# How a Small Helical Binder Meets a PIN Domain

The binder covers a broad face of the target built mostly from helices, with a few loops at its edges. Greasy side chains form shallow patches there, while acidic, basic and polar groups lie between and around them. The target is a PIN domain-containing protein from Lactobacillaceae; PIN domains are commonly nucleases.

Target sequence: MAINIDLHTVPLNGDEHLLVDTNIWQYIFGIQASQNDHGYSDLLGQLVTREIPLFINAQIISEYINLTTRLAFKSYKRANHVSRHFSYKRCYRPTPDFNTNYDLAIESVKSEILPLVEFTMANNKKVFESINEYTMYDFNDEIIINDAITNRLGILTHDKDYLDYPGEIKIYHL

Starting binder sequence: RRRDDDDDDDDDDFDALDLEAFREVSSFLSAFRNTDDEEGAMLILFDLFSFVFDYYGREGVDHLFNIVFIILVKKERKKR

The predicted pose of the binder on its target:
């Protein structure tokens, strides 16, 4: 079963190696109206200070960029009172607003995230082949879990759905 | 509502981007990262923290402080 590590009550021991999920990066570097980061920016400061190894993969980078532009789309729809038929792909993507937010997301990855992490050494074919049965509702979560297992990493995430994974994996969260 | 193209589950917990603040803070941080002059860097930080305090208040300042702290720790490690 997944091992639930609630960092409010279980301190870091210093031996951790963490695959950091998309939602963590978004809480820290995605500038949102509420500014509620659930404490993850402070946690990242502690992880960096203690030199705990942090990891990322191409899927998480892609999800971060796509999430940023989708949140920008939500802001755009609210601000411009667009019709409910105003689609992301056909209507929003061609706008200058999309281009601006897309470039900002890429720059955030390059300048803020990549300097803090190493890439997993995953062979994507090996990771996919290690999946025997679907155990998660979202297949993206299945891939992230198997990348972490293959690289002997825990997962830092705010998505509690990872706690439903039947195999042994350490899930760190606030 | 789920008939929109934005049906991905990952954004359920996230508020929409604050586009004005996102652009301004990103610009200040880029300038800060690229400034080698200590006096210039301090002026950029002063303006950045003032903007964030006026715009978001104390919670925004606390969040920004953590980001700036991480940048500074990284800068110190490049000296090693």
């Amino acid at each position: 079963m997944a091992i639930n590590i609630d960092l409010h009550t279980v301190p870091l021991n210093g031996d951790e190696h963490l695959l950091v999920d998309t939602n963590i990066w978004q809480y820290i570097f995605g500038i949102q109206a509420s500014q509620n980061d659930h404490g993850y920016s402070d946690l990242l400061g502690q992880l960096v200070t203690r030199e705990i190894p942090l990891f990322i993969n191409a899927q998480i980078i892609s999800e971060y960029i796509n999430l940023t532009t989708r949140l920008a789309f939500k802001s755009y729809k609210r601000a411009n009172h667009v019709s409910r038929h105003f689609s992301y792909k056909r209507c929003y993507r061609p706008t200058p607003d999309f281009n601006t937010n897309y470039d900002l997301a890429i720059e955030s990855v390059k300048s803020e995230i990549l300097p803090l992490v190493e890439f997993t050494m995953a062979n994507n074919k090996k990771v996919f082949e290690s999946i025997n049965e679907y155990t998660m509702y979202d297949f993206n979560d299945e891939i992230i879990i198997n990348d972490a297992i293959t690289n002997r990493l825990g997962i830092l995430t705010h998505d509690k759905d990872y706690l439903d994974y039947p195999g042994e994996i350490k899930i760190y969260h606030l | 509502r789920r008939r929109d193209d934005d049906d991905d589950d990952d954004d359920d917990d996230f508020d929409a981007l604050d586009l004005e603040a996102f652009r301004e803070v990103s610009s200040f941080l880029s300038a800060f990262r690229n400034t080698d002059d200590e006096e210039g860097a301090m002026l950029i930080l002063f303006d950045l923290f003032s903007f964030v305090f006026d715009y978001y208040g104390r919670e925004g300042v606390d969040h920004l402080f953590n980001i700036v702290f991480i940048i500074l720790v990284k800068k110190e490690r490049k000296k090693r």

The binder is an 80-residue minibinder. Its structures were all modelled, and each effect on binding is a computed judgment of the interface by a structure predictor, not a measurement. Each variant was built on the parent, the best design so far, and replaced it only if predicted to bind better.

## Helix 2 and the end of helix 4

The first variant combined leucine 19 to arginine with glycine 60 to histidine. In the parent, the binder's Leu19, on helix 2, packed against the target's Ala72 and Ser75. Gly60, at helix 4, only grazed the target's Gln35. With both mutations introduced into the binder, binding to the target was predicted to weaken greatly, and the parent stayed. Neither new side chain settled into a reliable position. Arginine's charge probably suited the site beside Ala72 poorly, though the pair leaves the blame unassigned.

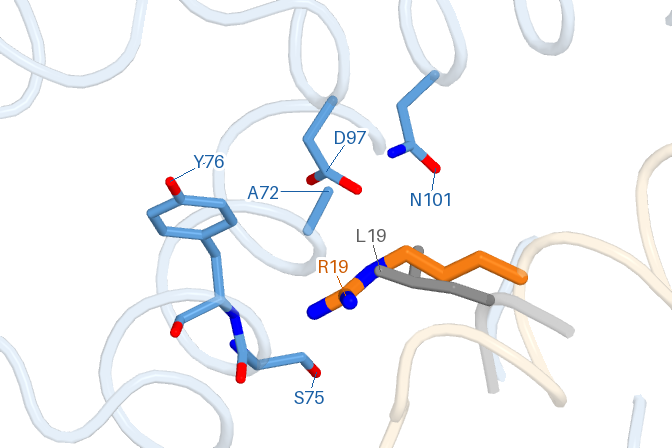
Leucine 19 to arginine, with the old side chain in gray, the new one in orange and target residues, including Ala72 and Ser75, in blue. Dashes in these pictures mark polar contacts in a single prediction; the description keeps to bonds found in a majority of the models.

Next came phenylalanine 22 to histidine and glutamate 24 to arginine, both on helix 2. The binder's Phe22 packed on the target's Ile31, Thr68 and Leu104; Glu24 had no steady contact. The double variant gained affinity by prediction, and both mutations were carried forward. His22 kept only the packing on Ile31, Arg24 touched nothing steadily, and the binder's Tyr56 lost its packing on the target's Ala33. The contacts don't explain the gain.

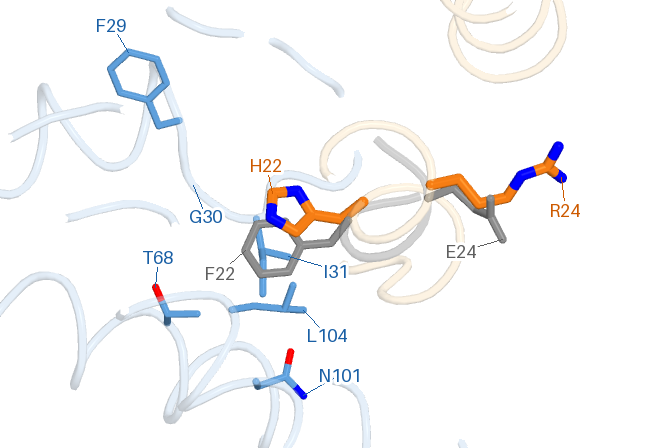
Phenylalanine 22 to histidine and glutamate 24 to arginine, near the target's Ile31, Thr68 and Leu104.

Lysine 74 to valine changed helix 4. The binder's Lys74 side chain hydrogen-bonded to the backbone of the target's Pro115 and packed on Leu116. For this variant, predicted affinity increased relative to the parent, so Val74 was kept. It made only slight contact with Leu116, so here too the visible contacts shrank and the cause stays unclear.

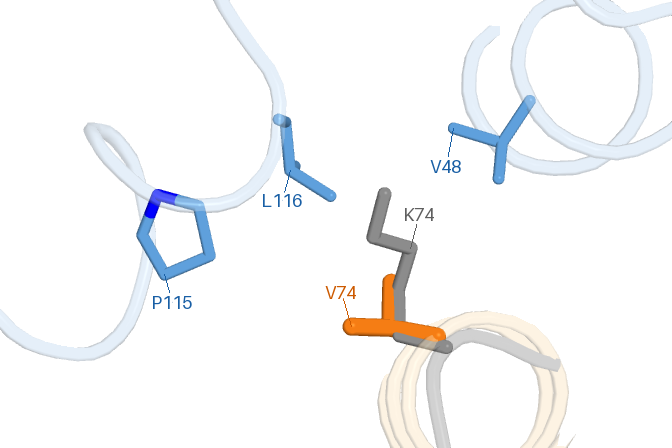
Lysine 74 to valine, beside the target's Val48, Pro115 and Leu116.

## Arg77 and Tyr56

Arginine 1 to lysine was paired with arginine 77 to alanine. The binder's Arg1, in the leading loop, had no steady contact. Arg77, on helix 4, hydrogen-bonded through its side chain to the backbone of the target's Val48 and Thr49, packed on Val48 and Glu51, and formed a salt bridge with Glu51. The pair yielded a binder predicted to grip the target less firmly than the parent, and it was dropped. Ala77 made no steady contact, and the pose shifted. Losing the charge opposite Glu51 is a likely reason.

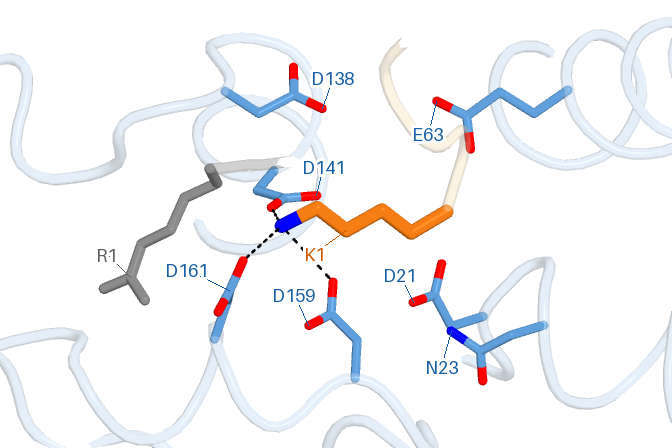
Arginine 1 to lysine, with the target's Asp21, Glu63 and Asp141 among the residues nearby.

The next pair was arginine 23 to glutamine, on helix 2, and tyrosine 56 to methionine, on helix 3. The binder's Arg23 packed on the target's Thr100 and Leu104, and Tyr56 on Gln35. Predicted affinity for the pair: a decline from the parent, which remained in place. Gln23 kept only Thr100, Met56 lost steady contact, and the binder's Leu19 no longer packed on the target's Ile31 and Ala72. The lost aromatic ring may have mattered, but the pair doesn't isolate it.

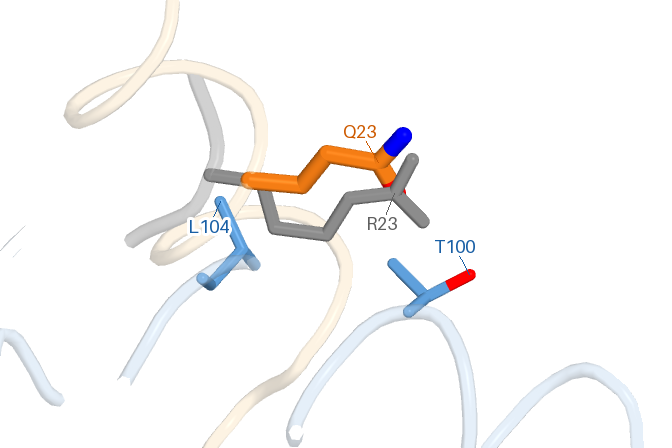
Arginine 23 to glutamine, beside the target's Thr100 and Leu104.

## Phe14 and the leading loop

Phenylalanine 14 to tyrosine tested a loop residue. The binder's Phe14 packed on a cluster of target residues: Asn23, Gln26, Tyr27, Gln32, Leu67 and Leu71. In silico, the variant's affinity was on par with the parent's, and the parent was retained. Tyr14 held only its packing on Leu71. Keeping an aromatic ring may have helped offset the lost contacts.

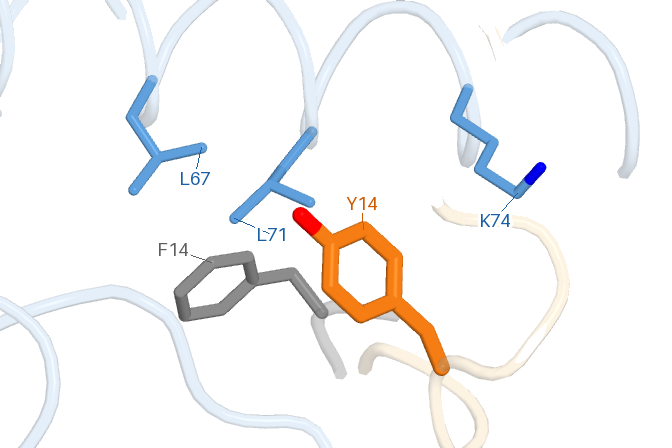
Phenylalanine 14 to tyrosine, near the target's Leu67, Leu71 and Lys74.

Phenylalanine 14 to methionine followed, together with arginine 3 to phenylalanine. Phe14 had the same contacts as before, and the binder's Arg3 had none that were steady. With this pair introduced, binding was predicted to stay about the same, and neither mutation was adopted. In a shifted pose, Met14 packed on the target's Ile31 and Gln32, while its backbone hydrogen-bonded to Ser75 and Arg78. Phe3 still touched nothing steadily. Methionine is also large and nonpolar, which may be enough here.

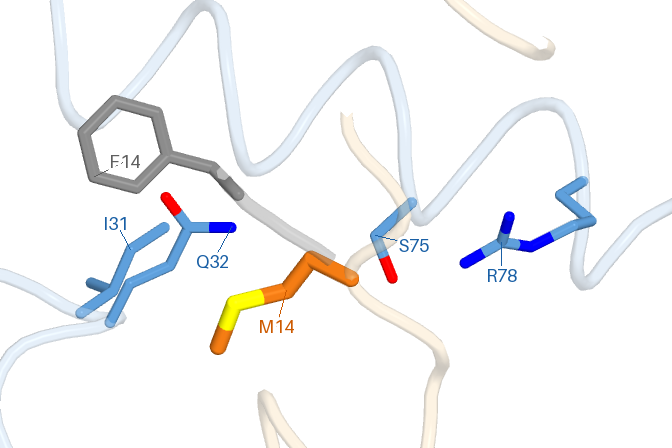
Phenylalanine 14 to methionine, near the target's Ile31, Gln32, Ser75 and Arg78.

Arginine 1 to alanine came with aspartate 15 to glutamine. The binder's Arg1 had no steady contact, and its Asp15 only brushed the target's Gln32 and Lys74. The double variant was predicted to keep its affinity, and the parent stood. Gln15 lightly touched the target's Arg78 in a shifted pose. Little was at stake at either position, which fits the result.

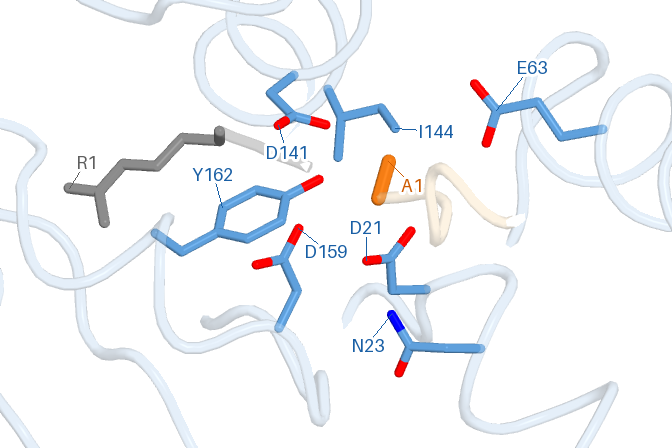
Arginine 1 to alanine, with the target's Asp21, Glu63 and Asp141 among the residues nearby.

## From helix 1 across to helix 4

Aspartate 13 to valine was joined to arginine 77 to tyrosine. On helix 1, the binder's Asp13 hydrogen-bonded to the target's Tyr27 and packed on it. Arg77 still had its salt bridge to Glu51 and its hydrogen bonds to the backbone of Val48 and Thr49. For this pair, predicted affinity decreased sharply relative to the parent, which was kept. Val13 barely met the target's Arg78, and Tyr77 retained only a hydrogen bond to the backbone of Val48. Both mutations removed a charged group that had been engaged, so either or both could be responsible.

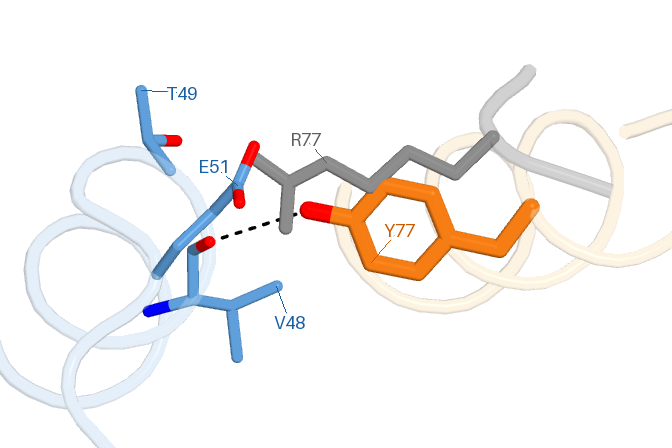
Arginine 77 to tyrosine, beside the target's Val48, Thr49 and Glu51.

Arginine 33 to lysine, on helix 2, was tried with isoleucine 67 to threonine, on helix 4. The binder's Arg33 packed on the target's Glu112 and formed a salt bridge with it; Ile67 packed on Phe29. The pair yielded a binder predicted to grip the target far less firmly than the parent, and it was set aside. Yet Lys33 kept the salt bridge and added a hydrogen bond to the target's Ser111, while Thr67 still packed on Phe29. The binder's His63 lost a hydrogen bond to the target's Asp37, but the contacts don't account for so large a drop.

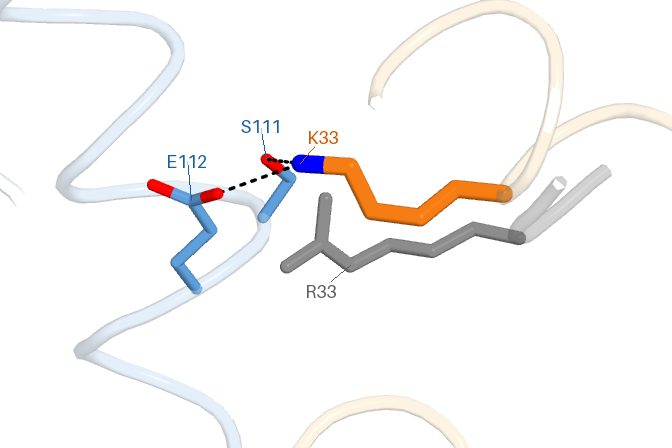
Arginine 33 to lysine, beside the target's Ser111 and Glu112.

Arginine 3 to lysine returned to the leading loop, where the binder's Arg3 had no steady contact. Predicted affinity for this variant: no departure from the parent, which was unchanged. Lys3 also touched nothing steadily, and it kept the positive charge. Elsewhere, the binder's Arg33 lost its packing on the target's Glu112.

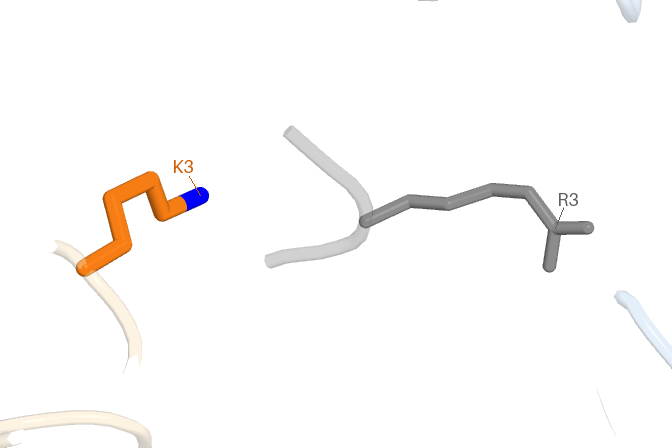
Arginine 3 to lysine, with no target residue close enough to be drawn.

Phenylalanine 65 to glutamine changed a helix 4 residue without steady target contact. In silico, affinity was on par with the parent's, and the mutation was not adopted. Gln65 made no steady contact either, consistent with a position outside the working interface.

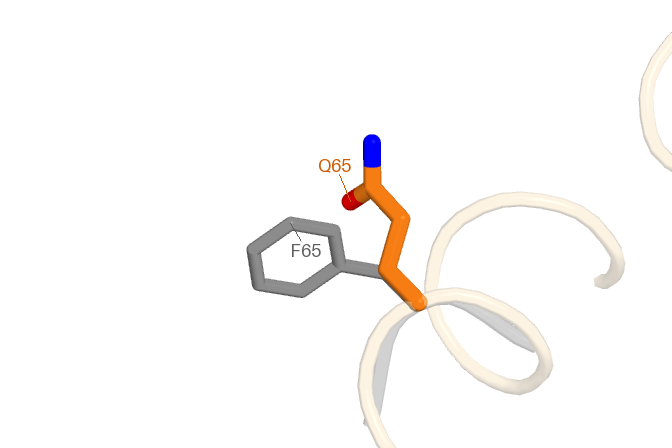
Phenylalanine 65 to glutamine, with no target residue close enough to be drawn.

## Helix 2 and its neighbors

Aspartate 15 to threonine was combined with serine 26 to lysine. The binder's Asp15 barely reached the target's Gln32 and Lys74, and Ser26, on helix 2, barely reached Leu104. With both introduced, binding to the target was predicted to improve, and both were carried forward. Lys26 formed a salt bridge with the target's Glu112, packed on Glu112 and Leu104, and hydrogen-bonded to the backbone of Phe29. Thr15 only brushed Ser75. The pose also shifted, giving the binder's Arg1 salt bridges with the target's Asp21 and Glu63. Lysine's charge opposite Glu112 is a plausible contributor, though not an isolated one.

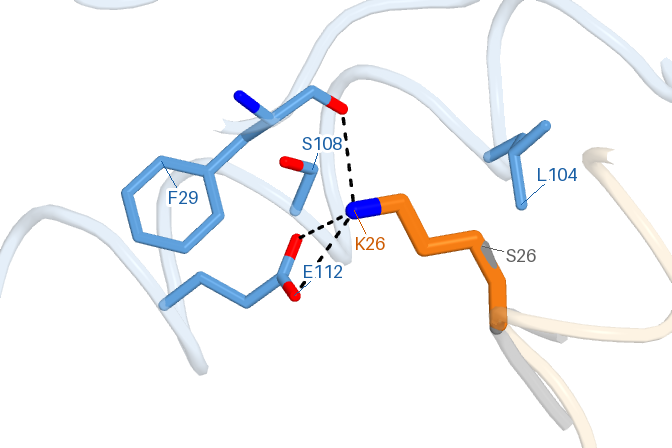
Serine 26 to lysine, near the target's Phe29, Leu104, Ser108 and Glu112.

Phenylalanine 14 to leucine was paired with valine 74 to lysine. In the new parent, the binder's Phe14 packed on the target's Ile31, Gln32 and Ser75, with a backbone hydrogen bond to Arg78; Val74 lightly touched Pro115 and Leu116. The double variant was predicted to keep its affinity, and the parent remained. Leu14 packed on Ile31, Leu71 and Ser75. The binder's Lys74 regained its hydrogen bond to the backbone of Pro115 and its packing on Leu116. Leucine's nonpolar character probably suited the patch.

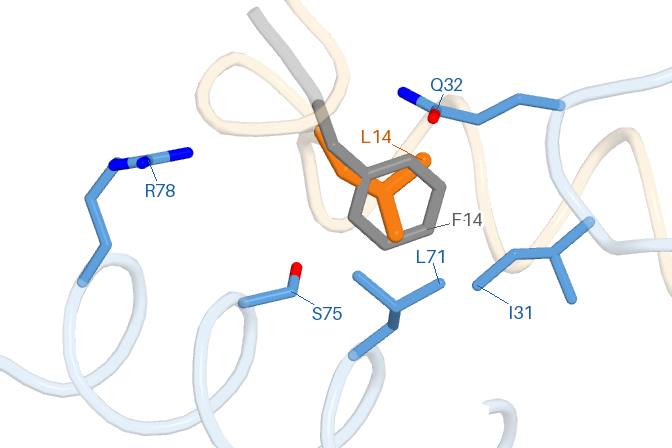
Phenylalanine 14 to leucine, near the target's Ile31, Gln32, Leu71, Ser75 and Arg78.

Aspartate 18 to glutamine and leucine 19 to phenylalanine were neighbors on helix 2. The binder's Asp18 hydrogen-bonded to the target's Gln35, and Leu19 packed on Ile31 and Ala72. For this pair, predicted affinity matched the parent's, and neither was adopted. Gln18 barely touched Gln35, while Phe19 spread over Ile31, Leu71, Ala72, Ser75 and Asn101. The larger nonpolar surface may have balanced losses elsewhere.

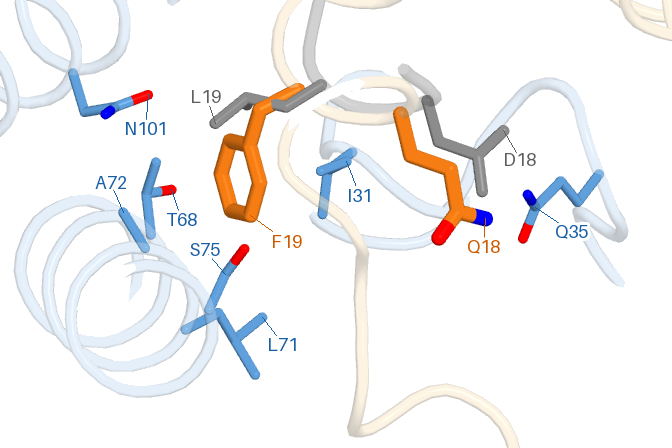
Leucine 19 to phenylalanine and aspartate 18 to glutamine, near the target's Ile31, Gln35, Leu71 and Ala72.

## The first residue and helix 1

Arginine 1 to isoleucine tested a residue that was now busy. The binder's Arg1 formed salt bridges with the target's Asp21, Glu63 and Asp141, along with a hydrogen bond to Tyr162. The mutation yielded a binder predicted to grip the target just as firmly as the parent, which was retained. Ile1 only grazed Thr22, Asn23 and Leu67. The binder's Arg2 gained a salt bridge with Asp21, which may have partly replaced the missing charge.

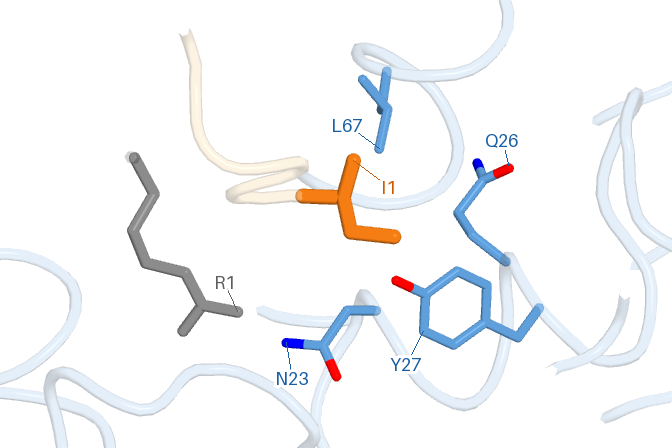
Arginine 1 to isoleucine, near the target's Asn23, Gln26, Tyr27 and Leu67.

Aspartate 11 to asparagine, on helix 1, was joined to tyrosine 56 to threonine, on helix 3. The binder's Asp11 packed on the target's Lys74 and formed a salt bridge with it; Tyr56 packed on Ser34 and Gln35. Predicted affinity for the pair: a decline from the parent, which stood. Asn11 had no steady contact, and Thr56 barely touched Ser34. The lost charge and the lost ring are both candidates.

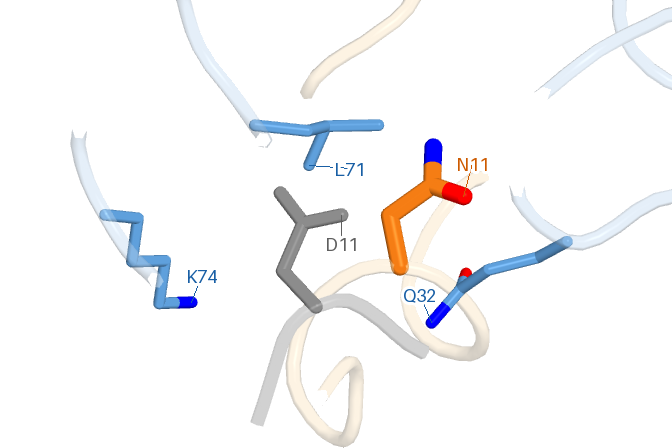
Aspartate 11 to asparagine, near the target's Gln32, Leu71 and Lys74.

The overall best was therefore the parent carrying Thr15, His22, Arg24, Lys26 and Val74, predicted to bind far better than the starting design.

Final binder sequence: RRRDDDDDDDDDDFTALDLEAHRRVKSFLSAFRNTDDEEGAMLILFDLFSFVFDYYGREGVDHLFNIVFIILVVKERKKR

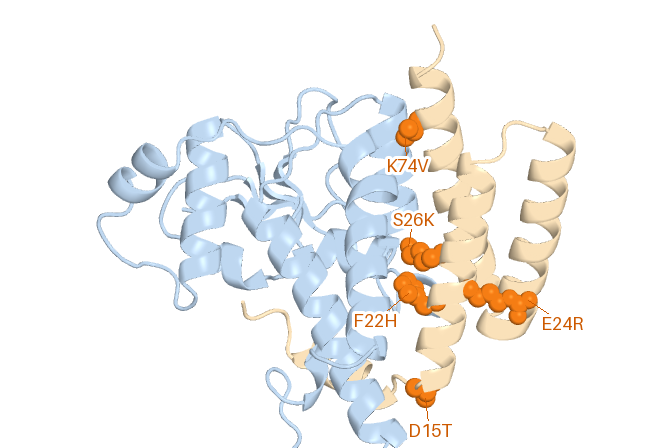
The whole final complex, with the target in pale blue, the binder in pale orange and the side chains that differ from the start as orange spheres.

## What this target wants from a binder

The predictions favor matching charge to charge around a nonpolar core. At position 77, they favor arginine facing the target's Glu51 and the nearby backbone; both pairs that removed it fared worse. Lysine at 26 is favored near Glu112, though it arrived with another mutation. Acids at 11 and 13 appear useful near the target's Lys74 and Tyr27, again on paired evidence.

At position 19, a nonpolar side chain looks suitable: phenylalanine was tolerated in its pair, while the pair containing arginine fell sharply. Position 14 accepted phenylalanine, tyrosine, methionine and leucine, so bulk with largely nonpolar character seems to matter more than exact shape. Tyrosine at 56 is worth keeping, since both pairs that replaced it declined. Arg33 and Ile67 are best left together until each is tested alone.

Positions 1, 3 and 65 look forgiving, even though Arg1 makes many modelled contacts. Position 74 is unsettled: valine helped alone, yet lysine returned without a loss when paired with Leu14. The gain with His22 and Arg24 also lacks a clear contact-based explanation. The predictions advise against placing a charge in the nonpolar patch at 19, or giving up the charged contacts at 77. They also caution against judging a mutation by its number of contacts alone.